# Tuning a nanobody against an ECF sigma factor sensor

The starting design is a 117-residue nanobody that rests all three CDR loops on a helical surface of its target, a sensor of an ECF-type sigma factor from Marinilabiliaceae. Every structure and outcome here comes from computation, not from the lab.

Target: MNKTFLLIILFLSIHIFSWGQQFSREEKIERLKAQKVAFITNKLNLSTEEAQAFWPVYNDFFKKREGLARQKKQITLDLQNNWMKYSSEKKTELADSLINFRLKEAKLEQAYHQKFKSILSIDKVIKLYNSEQQYKNYLLTQIRNQNSLKPSQREAKRK

Starting nanobody: QVQLQESGGGLVQPGGSLRLSCAASGSVNRILVTGWYRQAPGKQRELVAAINILGRTDYADSVKGRFTISRDNAKNTVYLQMNSLKPEDTAVYYCTADLIDAEEPYWGQGTQVTVSS

The predicted pose of the binder on its target:
């Protein structure tokens, strides 16, 4: 094996590492999604058949709820950025919109509650609602544990 | 979106039987639950029977043991077999479909069932 071949391998390794750093945010998001799936599946003790029917419905619910949350955030940022510029009438209009989005969120939750009841027993549906808070607590514990580790240990544990 | 076509309603004597059919077309691969609701004059619409994508069924207490919901996936058709019919079963029967991603169910036009001597 000559020096030119070794340099090509090293150069390719550097490019792969740099490319991996550029996509680490997307990979981290996918890992967090997978953690949530595993956490909720275990907490609800979902069968394979239940999980296959449940997750498409839950993922659509989450996507729609996330969309409403983004629109509310845009209104909040608009008010923050333009507070001194906007009239009281404009501020009222935006505040009314925020309340309207809260109503839309409640209606979305009510509609998807019916879907969850159609797939899962009521005990599992109640566990679903509790599991979102339990997942937040689980994530806070994971963040605390990662923050108490050395940087090299954090890197290995994340993989 | 889906379209729902009901059939099989009619007039029958007490103790008789009818079979309702609901043929679905359109985005049928997105159907999560198919079911039957009924509404008698002056009464609220009520669930009669439903069948989900897993094959689990649900029935109103007033029809348990008399009505059976079933599904033919090859025909995209759901059936309601109604036995031992009573005058109290007289209503317009509506087929419904709830999809994975629809916020409200789809409804058929309804079919009249009349149980009268």
């Amino acid at each position: 094996m000559n020096k030119t071949f070794l340099l090509i391998i090293l150069f390719l390794s550097i490019h792969i590492f740099s490319w991996g750093q550029q996509f680490s945010r997307e990979e981290k998001i996918e890992r967090l999604k997978a953690q949530k799936v595993a956490f909720i599946t275990n907490k609800l003790n979902l069968s394979t058949e239940e999980a296959q029917a449940f997750w498409p419905v839950y993922n659509d619910f989450f996507k729609k709820r996330e969309g409403l949350a983004r629109q509310k955030k845009q209104i909040t940022l608009d008010l923050q950025n333009n507070w001194m510029k906007y009239s009281s009438e404009k501020k009222t209009e935006l505040a009314d919109s925020l309340i309207n989005f809260r109503l839309k969120e409640a209606k979305l939750e009510q509609a998807y509650h019916q879907k969850f009841k159609s797939i899962l027993s009521i005990d599992k549906v109640i566990k679903l609602y509790n599991s979102e808070q339990q997942y937040k607590n689980y994530l806070l514990t994971q963040i605390r544990n990662q923050n108490s580790l050395k940087p090299s240990q954090r890197e290995a544990k994340r993989k | 979106q889906v379209q729902l076509q009901e059939s099989g309603g009619g007039l029958v004597q007490p103790g008789g039987s009818l079979r309702l059919s609901c043929a679905a077309s359109g985005s049928v691969n997105r159907i999560l639950v198919t079911g039957w609701y009924r509404q008698a004059p002056g009464k609220q619409r009520e669930l009669v029977a439903a069948i989900n994508i897993l094959g689990r069924t649900d029935y109103a207490d007033s029809v348990k043991g008399r009505f059976t919901i079933s599904r033919d996936n090859a025909k995209n058709t759901v059936y309601l077999q109604m036995n031992s019919l009573k005058p109290e079963d007289t209503a317009v029967y509506y087929c419904t479909a709830d999809l994975i991603d629809a916020e409200e169910p789809y409804w058929g036009q309804g079919t009249q069932v009349t149980v009268s001597s």

Numbering is sequential along each chain, with no antibody scheme. In CDR1, L32 lies against target V57, K115 and I119. In CDR2, N52 and R56 hydrogen-bond to the target's backbone, while L54 covers target E49, E50 and A53. CDR3 holds target K115 through backbone hydrogen bonds and a salt bridge from D98, and sets I100 against target P56 and V57.

Each trial makes substitutions in the nanobody and is compared with the parent sequence, the best design so far.

## Trial 1: L99T and E103Q

What do two neutral, polar side chains do in CDR3?

Result: The pair is predicted to strengthen binding and enters the parent sequence. T99 keeps the backbone hydrogen bond to target K115, and Q103 still touches target L108. Elsewhere, V33 meets target S118, L54 leaves target A53, and D101 no longer sits close to the like-charged target D60. Less repulsion may help, but neither substitution can be credited alone.

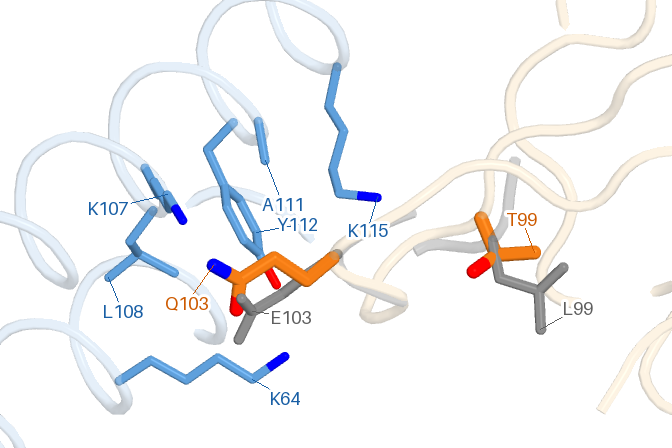
L99T and E103Q near target L108 and K115, with old side chains gray, new ones orange and target residues blue. In every panel, a dashed line is a polar contact in that particular model; only those that persist from model to model count as bonds in the text.

## Trial 2: R56S and I100F

How does a smaller residue in CDR2 fare alongside an aromatic ring in CDR3?

Result: Predicted binding weakens sharply, and the parent stays. R56 only grazes target residues 118 to 121 in the parent, while I100 lies against target P56 and V57. The variant has no reliable pose, so crowding by the ring is only a guess.

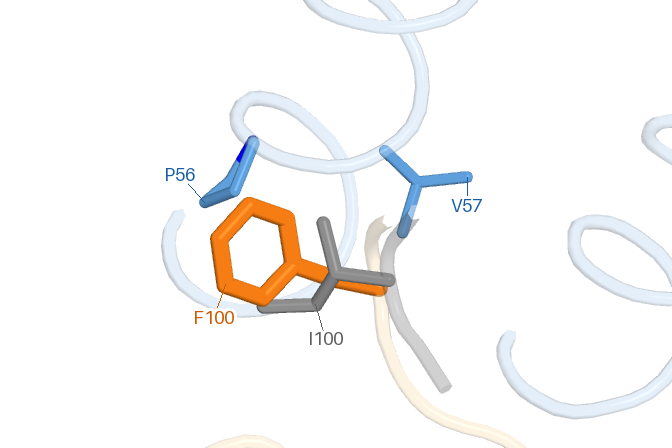
I100F beside target P56 and V57.

## Trial 3: V33T and T99L

What if CDR1 gains a hydroxyl while position 99 returns to leucine?

Result: Predicted binding is about the same, so neither is kept. T33 only brushes target S118, which V33 rests against, and L54 trades target E50 for A53. Leucine preserves the bond to target K115, which uses the nanobody's backbone.

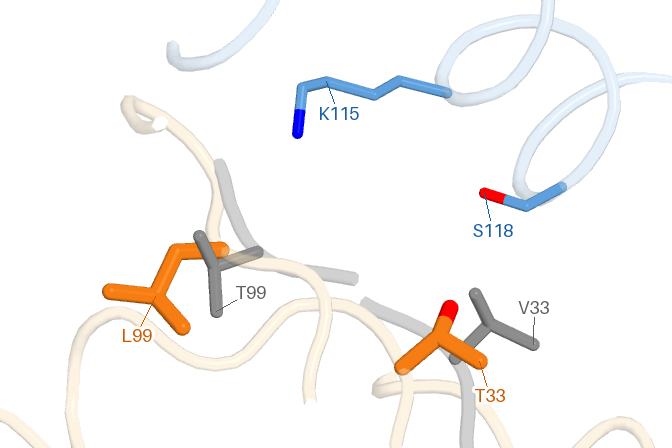
V33T and T99L with target K115 and S118.

## Trial 4: L32I and V33T

How does the same threonine behave beside an isoleucine in CDR1?

Result: These substitutions are predicted to strengthen binding, and both carry forward. I32 covers target V57, K115 and I119 as leucine does. This time T33 both presses against target S118 and hydrogen-bonds to it, which valine's side chain cannot do. The contrast with trial 3 suggests that this bond depends on the surrounding residues.

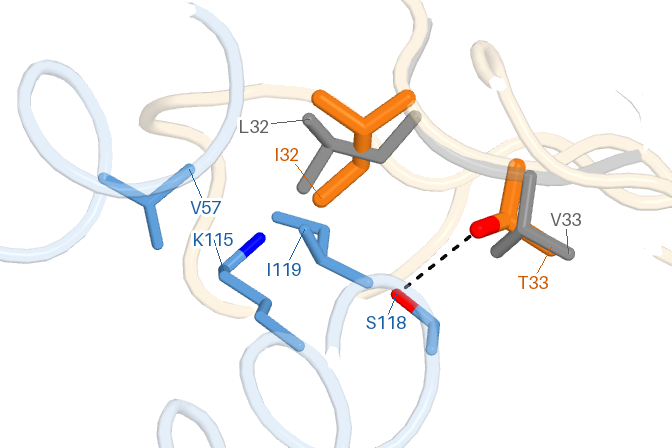
L32I and V33T with target V57, K115, S118 and I119.

## Trial 5: T33S and L54D

What follows from removing a methyl in CDR1 and adding an acid in CDR2?

Result: Binding is predicted to weaken, and both are dropped. S33 retains a hydroxyl but loses the bond to target S118. D54 leaves target E49 and E50, plausibly repelled by their negative charge. I32 also loses target V57, and N52 touches target S118 without its former hydrogen bond.

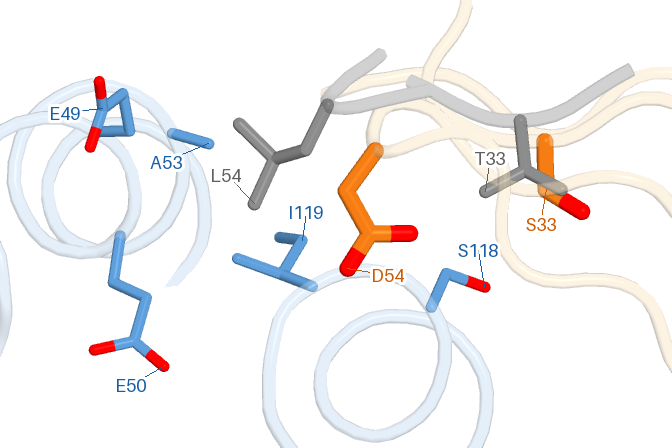
T33S and L54D with target E49, E50 and S118.

## Trial 6: L54V and T99S

What does trimming one carbon each from CDR2 and CDR3 do?

Result: The model predicts much weaker binding, so the parent stands. V54 still reaches target E49 but loses E50, and S99 keeps the backbone bond to target K115. Leucine's reach may matter, though so small a change in contacts hardly explains the size of the drop.

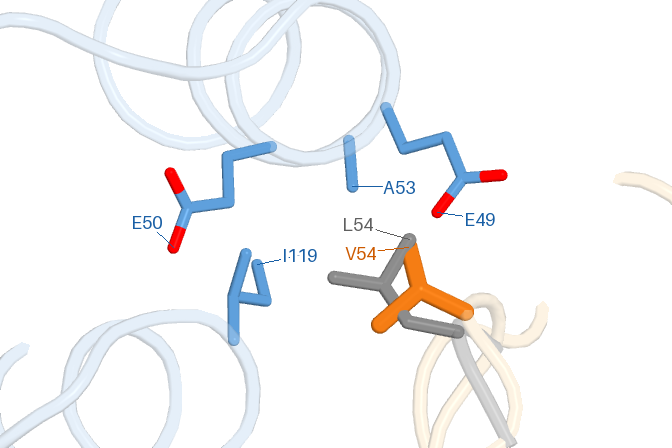
L54V near target E49, E50 and A53.

## Trial 7: V28T and D98L

What happens when CDR1 gains a threonine and CDR3 swaps an acid for leucine?

Result: Predicted binding strengthens, and both join the parent sequence. Position 28 has no steady target contact before or after. L98 gives up the salt bridge to target K115 but still lies against it, and I100 gains a backbone hydrogen bond to that lysine. Lysine's long hydrocarbon stem can suit a nonpolar neighbor, so D98L is the likelier contributor, although it is not tested alone.

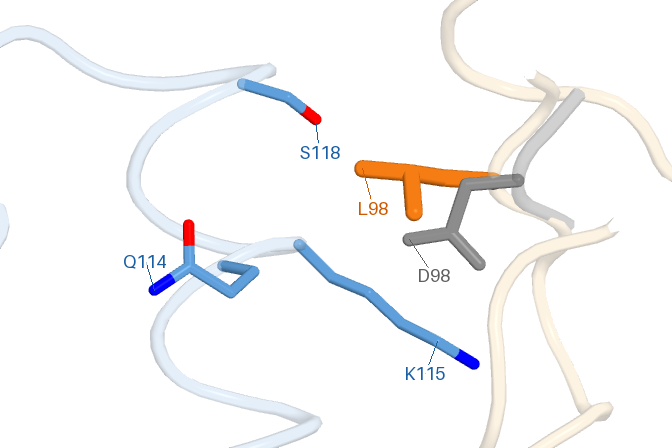
D98L beside target Q114, K115 and S118.

## Trial 8: R56N and L98Q

How do amides fare at position 56 in CDR2 and 98 in CDR3?

Result: They are predicted to weaken binding greatly and are discarded. In the parent, R56 now forms a salt bridge with target E50, and L98 rests on target K115. Losing the charge at one and the nonpolar surface at the other could both matter, but the variant has no dependable pose to inspect.

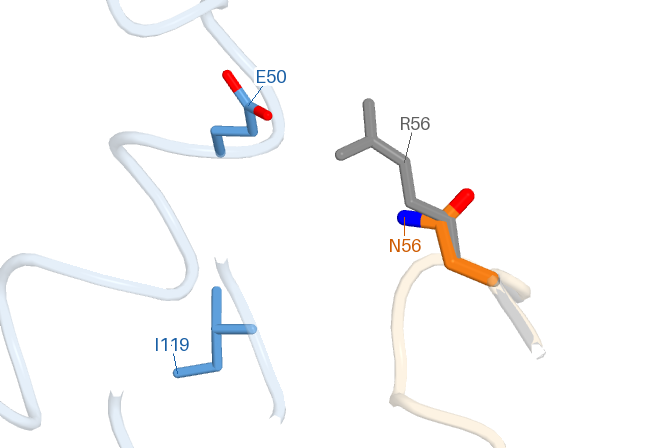
R56N near target E50 and I119, with the variant laid onto the parent's pose.

## Trial 9: I32L and Q103E

What if one residue each in CDR1 and CDR3 returns to its starting identity?

Result: Weaker binding is predicted, and the parent is unchanged. L32 touches the same target residues as isoleucine, while E103 keeps target L108 but loses A111. The R56 salt bridge to target E50 and the L98 contact with target K115 also disappear, hinting at a wider shift in fit.

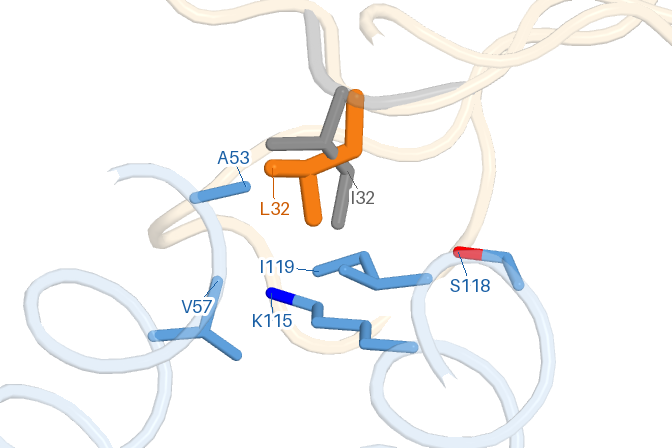
I32L among target V57, K115 and I119.

## Trial 10: L54R and T99L

What does a positive charge in CDR2 do, together with leucine at 99 in CDR3?

Result: Predicted binding falls steeply, and neither is kept. Arginine might seem a match for target E49 and E50, but it replaces a leucine that lies across both and target A53, and no trustworthy pose emerges. T99L is part of an even outcome in trial 3, so suspicion leans toward L54R.

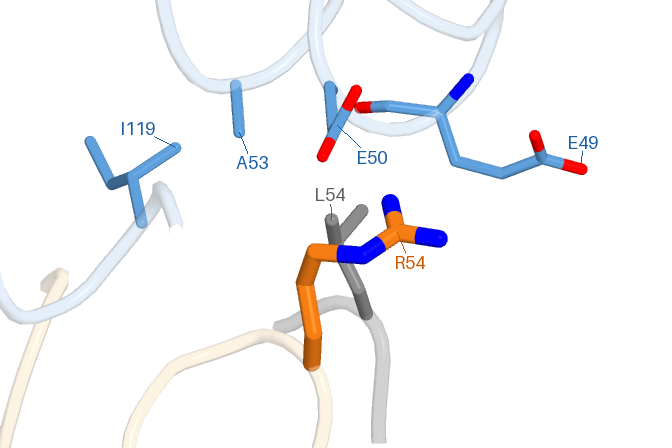
L54R near target E49, E50 and A53.

## Trial 11: I53V and I100V

What comes of shortening an isoleucine in both CDR2 and CDR3?

Result: Predicted binding holds roughly level, and the parent keeps its isoleucines. V53 has only a faint contact with target A53, where I53 sits snugly. V100 retains target P56, V57 and the backbone bond to K115, suggesting that a smaller branched side chain can serve here.

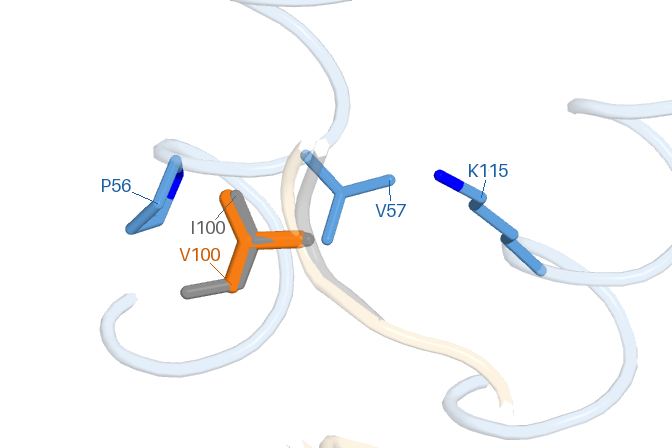
I100V with target P56, V57 and K115.

## Trial 12: L98N and D101E

How does CDR3 respond to a small amide and a longer acid?

Result: The pair is predicted to weaken binding and is set aside. N98 still touches target K115, and E101 keeps the backbone hydrogen bonds that D101 makes to target K64 and Y112. The contacts leave the decline unexplained, though asparagine may suit the lysine's stem less well than leucine.

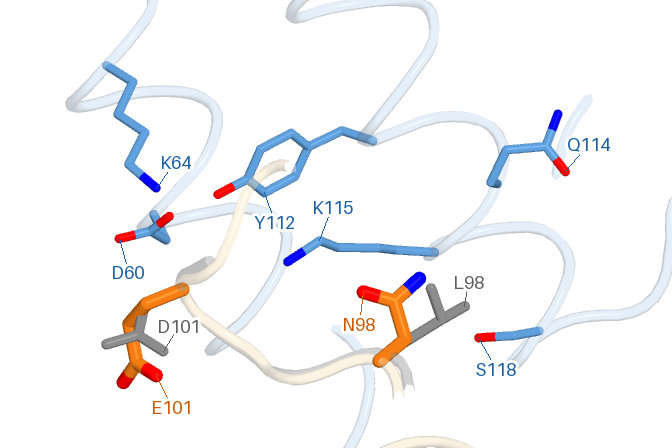
L98N and D101E with target K64, Y112 and K115.

## Trial 13: I100F and D101Q

What do a ring and a neutral amide do side by side in CDR3?

Result: A large loss in binding is predicted, so the parent remains. F100 keeps isoleucine's contacts and extends to target A53, which I53 no longer touches. Q101 preserves the backbone bonds to target K64 and Y112. Together with trial 2, this suggests that phenylalanine is too bulky here, though it never appears alone.

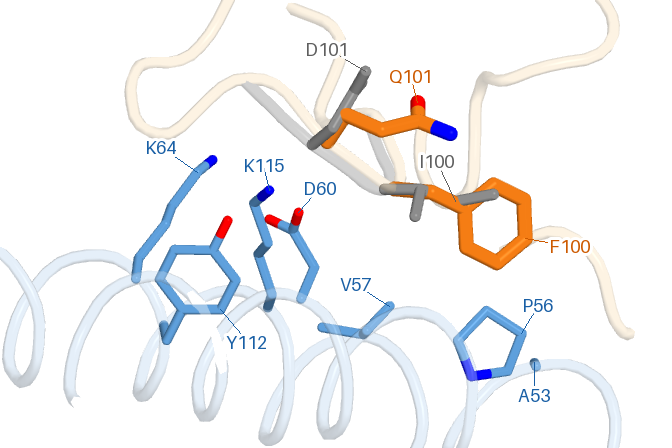
I100F and D101Q with target A53, P56, V57, K64 and Y112.

## Trial 14: T99R and D101Y

How does CDR3 handle two much larger side chains?

Result: Binding is predicted to weaken, and both are left behind. The nanobody adopts a different pose, in which these positions lose their backbone bonds to target K115, K64 and Y112. R99 instead skims target N59, and Y101 lies against target K33. The new side chains may not fit the original arrangement.

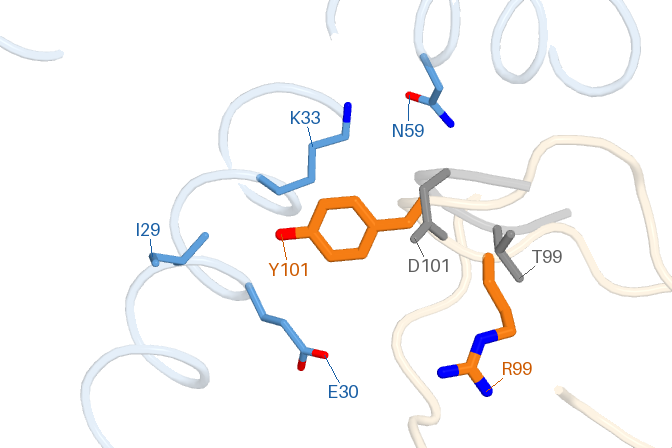
T99R and D101Y near target K33 and N59, with the parent laid onto the new pose.

## Trial 15: T33V and A102S

What if CDR1 loses a hydroxyl and CDR3 gains one?

Result: Predicted binding is far weaker, and neither carries forward. Valine cannot make T33's hydrogen bond to target S118, and serine adds a polar group where A102's backbone bonds to target K115. No credible pose is found. Earlier parents dock with V33, so A102S may contribute.

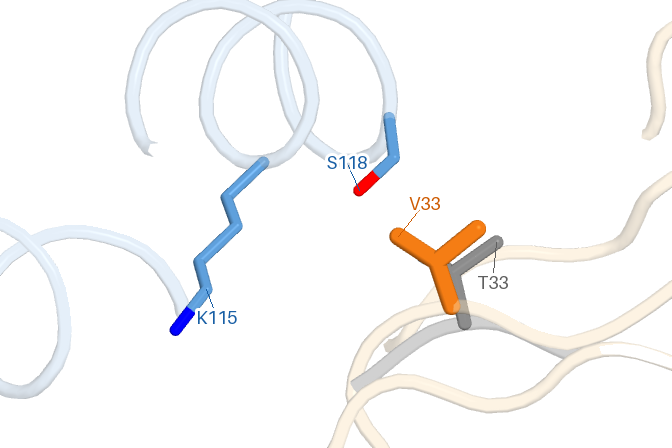
T33V near target K115 and S118, with the variant laid onto the parent's pose.

## Trial 16: I32L and N52L

How do leucines fare at 32 in CDR1 and 52 in CDR2?

Result: They are predicted to weaken binding substantially, and the parent stays. L32 keeps the usual contacts, but L52 merely touches target S118, lacking the amide that bonds to its backbone. T33 loses its close fit against that serine, and R56 its salt bridge to target E50. A new contact between L98 and target Q114 apparently does not compensate.

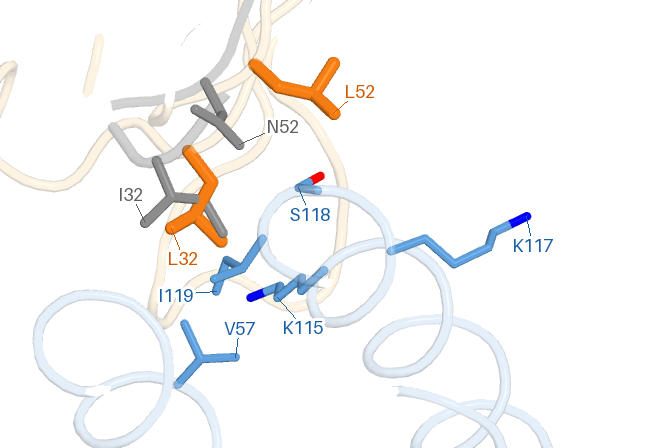
I32L and N52L with target V57, K115, S118 and I119.

## Trial 17: I32L and D101R

What happens when leucine in CDR1 accompanies a charge reversal in CDR3?

Result: Predicted binding drops a long way, and both are dropped with it. L32 again matches isoleucine's contacts. R101 keeps the backbone bonds and reaches target D60 without forming a salt bridge, while I53 loses target A53 and L98 loses target K115. Repulsion from target K64 is one possible factor.

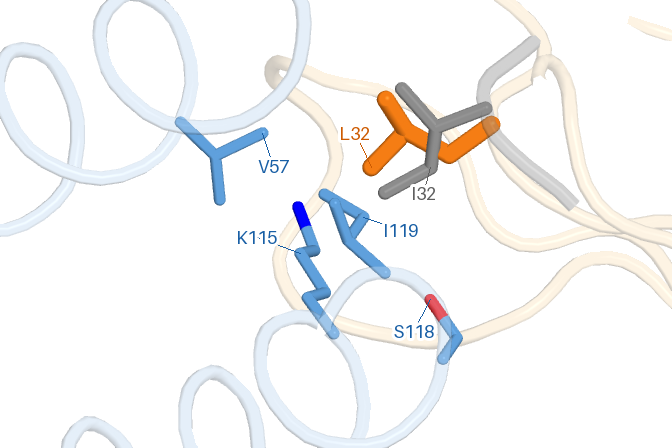
I32L with target V57, K115 and I119.

## Trial 18: I32V and D101L

What do a shorter side chain in CDR1 and a nonpolar one in CDR3 do?

Result: Much weaker binding is predicted, leaving the parent in place. Valine may underfill I32's spot among target V57, K115 and I119, and leucine removes an acid near target K64. With no well-defined pose, the cause stays uncertain.

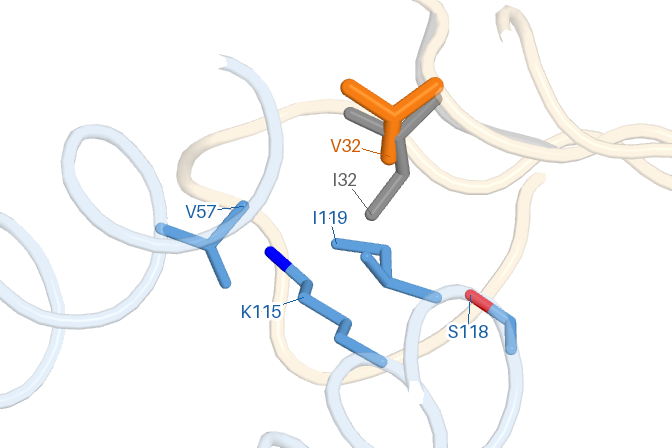
I32V near target V57, K115 and I119, with the variant laid onto the parent's pose.

## The final design

The best design comes from trial 7 and carries V28T, L32I, V33T, D98L, L99T and E103Q. It has a confidently modelled interface and is predicted to bind far more strongly than the start.

Final nanobody: QVQLQESGGGLVQPGGSLRLSCAASGSTNRIITTGWYRQAPGKQRELVAAINILGRTDYADSVKGRFTISRDNAKNTVYLQMNSLKPEDTAVYYCTALTIDAQEPYWGQGTQVTVSS

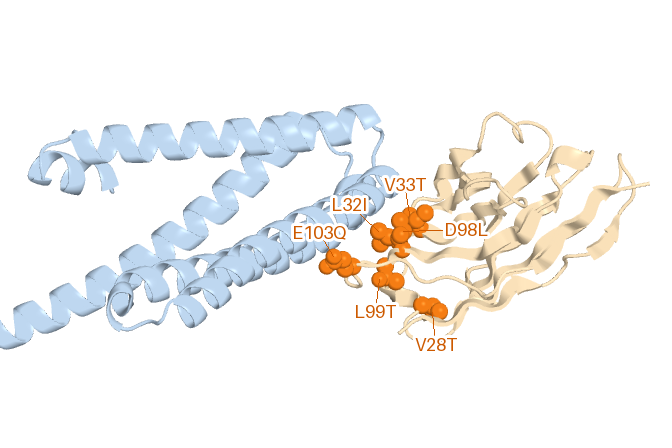
The final complex, with the target pale blue, the nanobody pale orange and side chains that differ from the start as orange spheres.

## What this target wants

Because the substitutions come in pairs, preferences at single positions are inferences.

Target K115 is the hub. The predictions favor nonpolar I32 and L98 against it, with backbone hydrogen bonds from T99, I100 and A102. Position 100 suits isoleucine, or apparently valine, against target P56 and V57. D101 bonds through its backbone to target K64 and Y112, and every variant that replaces it fares worse. Neutral Q103 lies against target L108 and A111.

At target S118, the predictions favor the hydrogen-bonding side chains of T33 and N52. Around target E49, E50 and A53, they favor nonpolar I53 and L54, with R56 supplying the positive charge.

They argue against a ring at 100, amides at 98, a charged or shorter residue at 54, and removing the polar groups at 33 and 52. Even leucine for isoleucine at 32 calls for caution, since every variant that makes this swap is predicted to bind more weakly.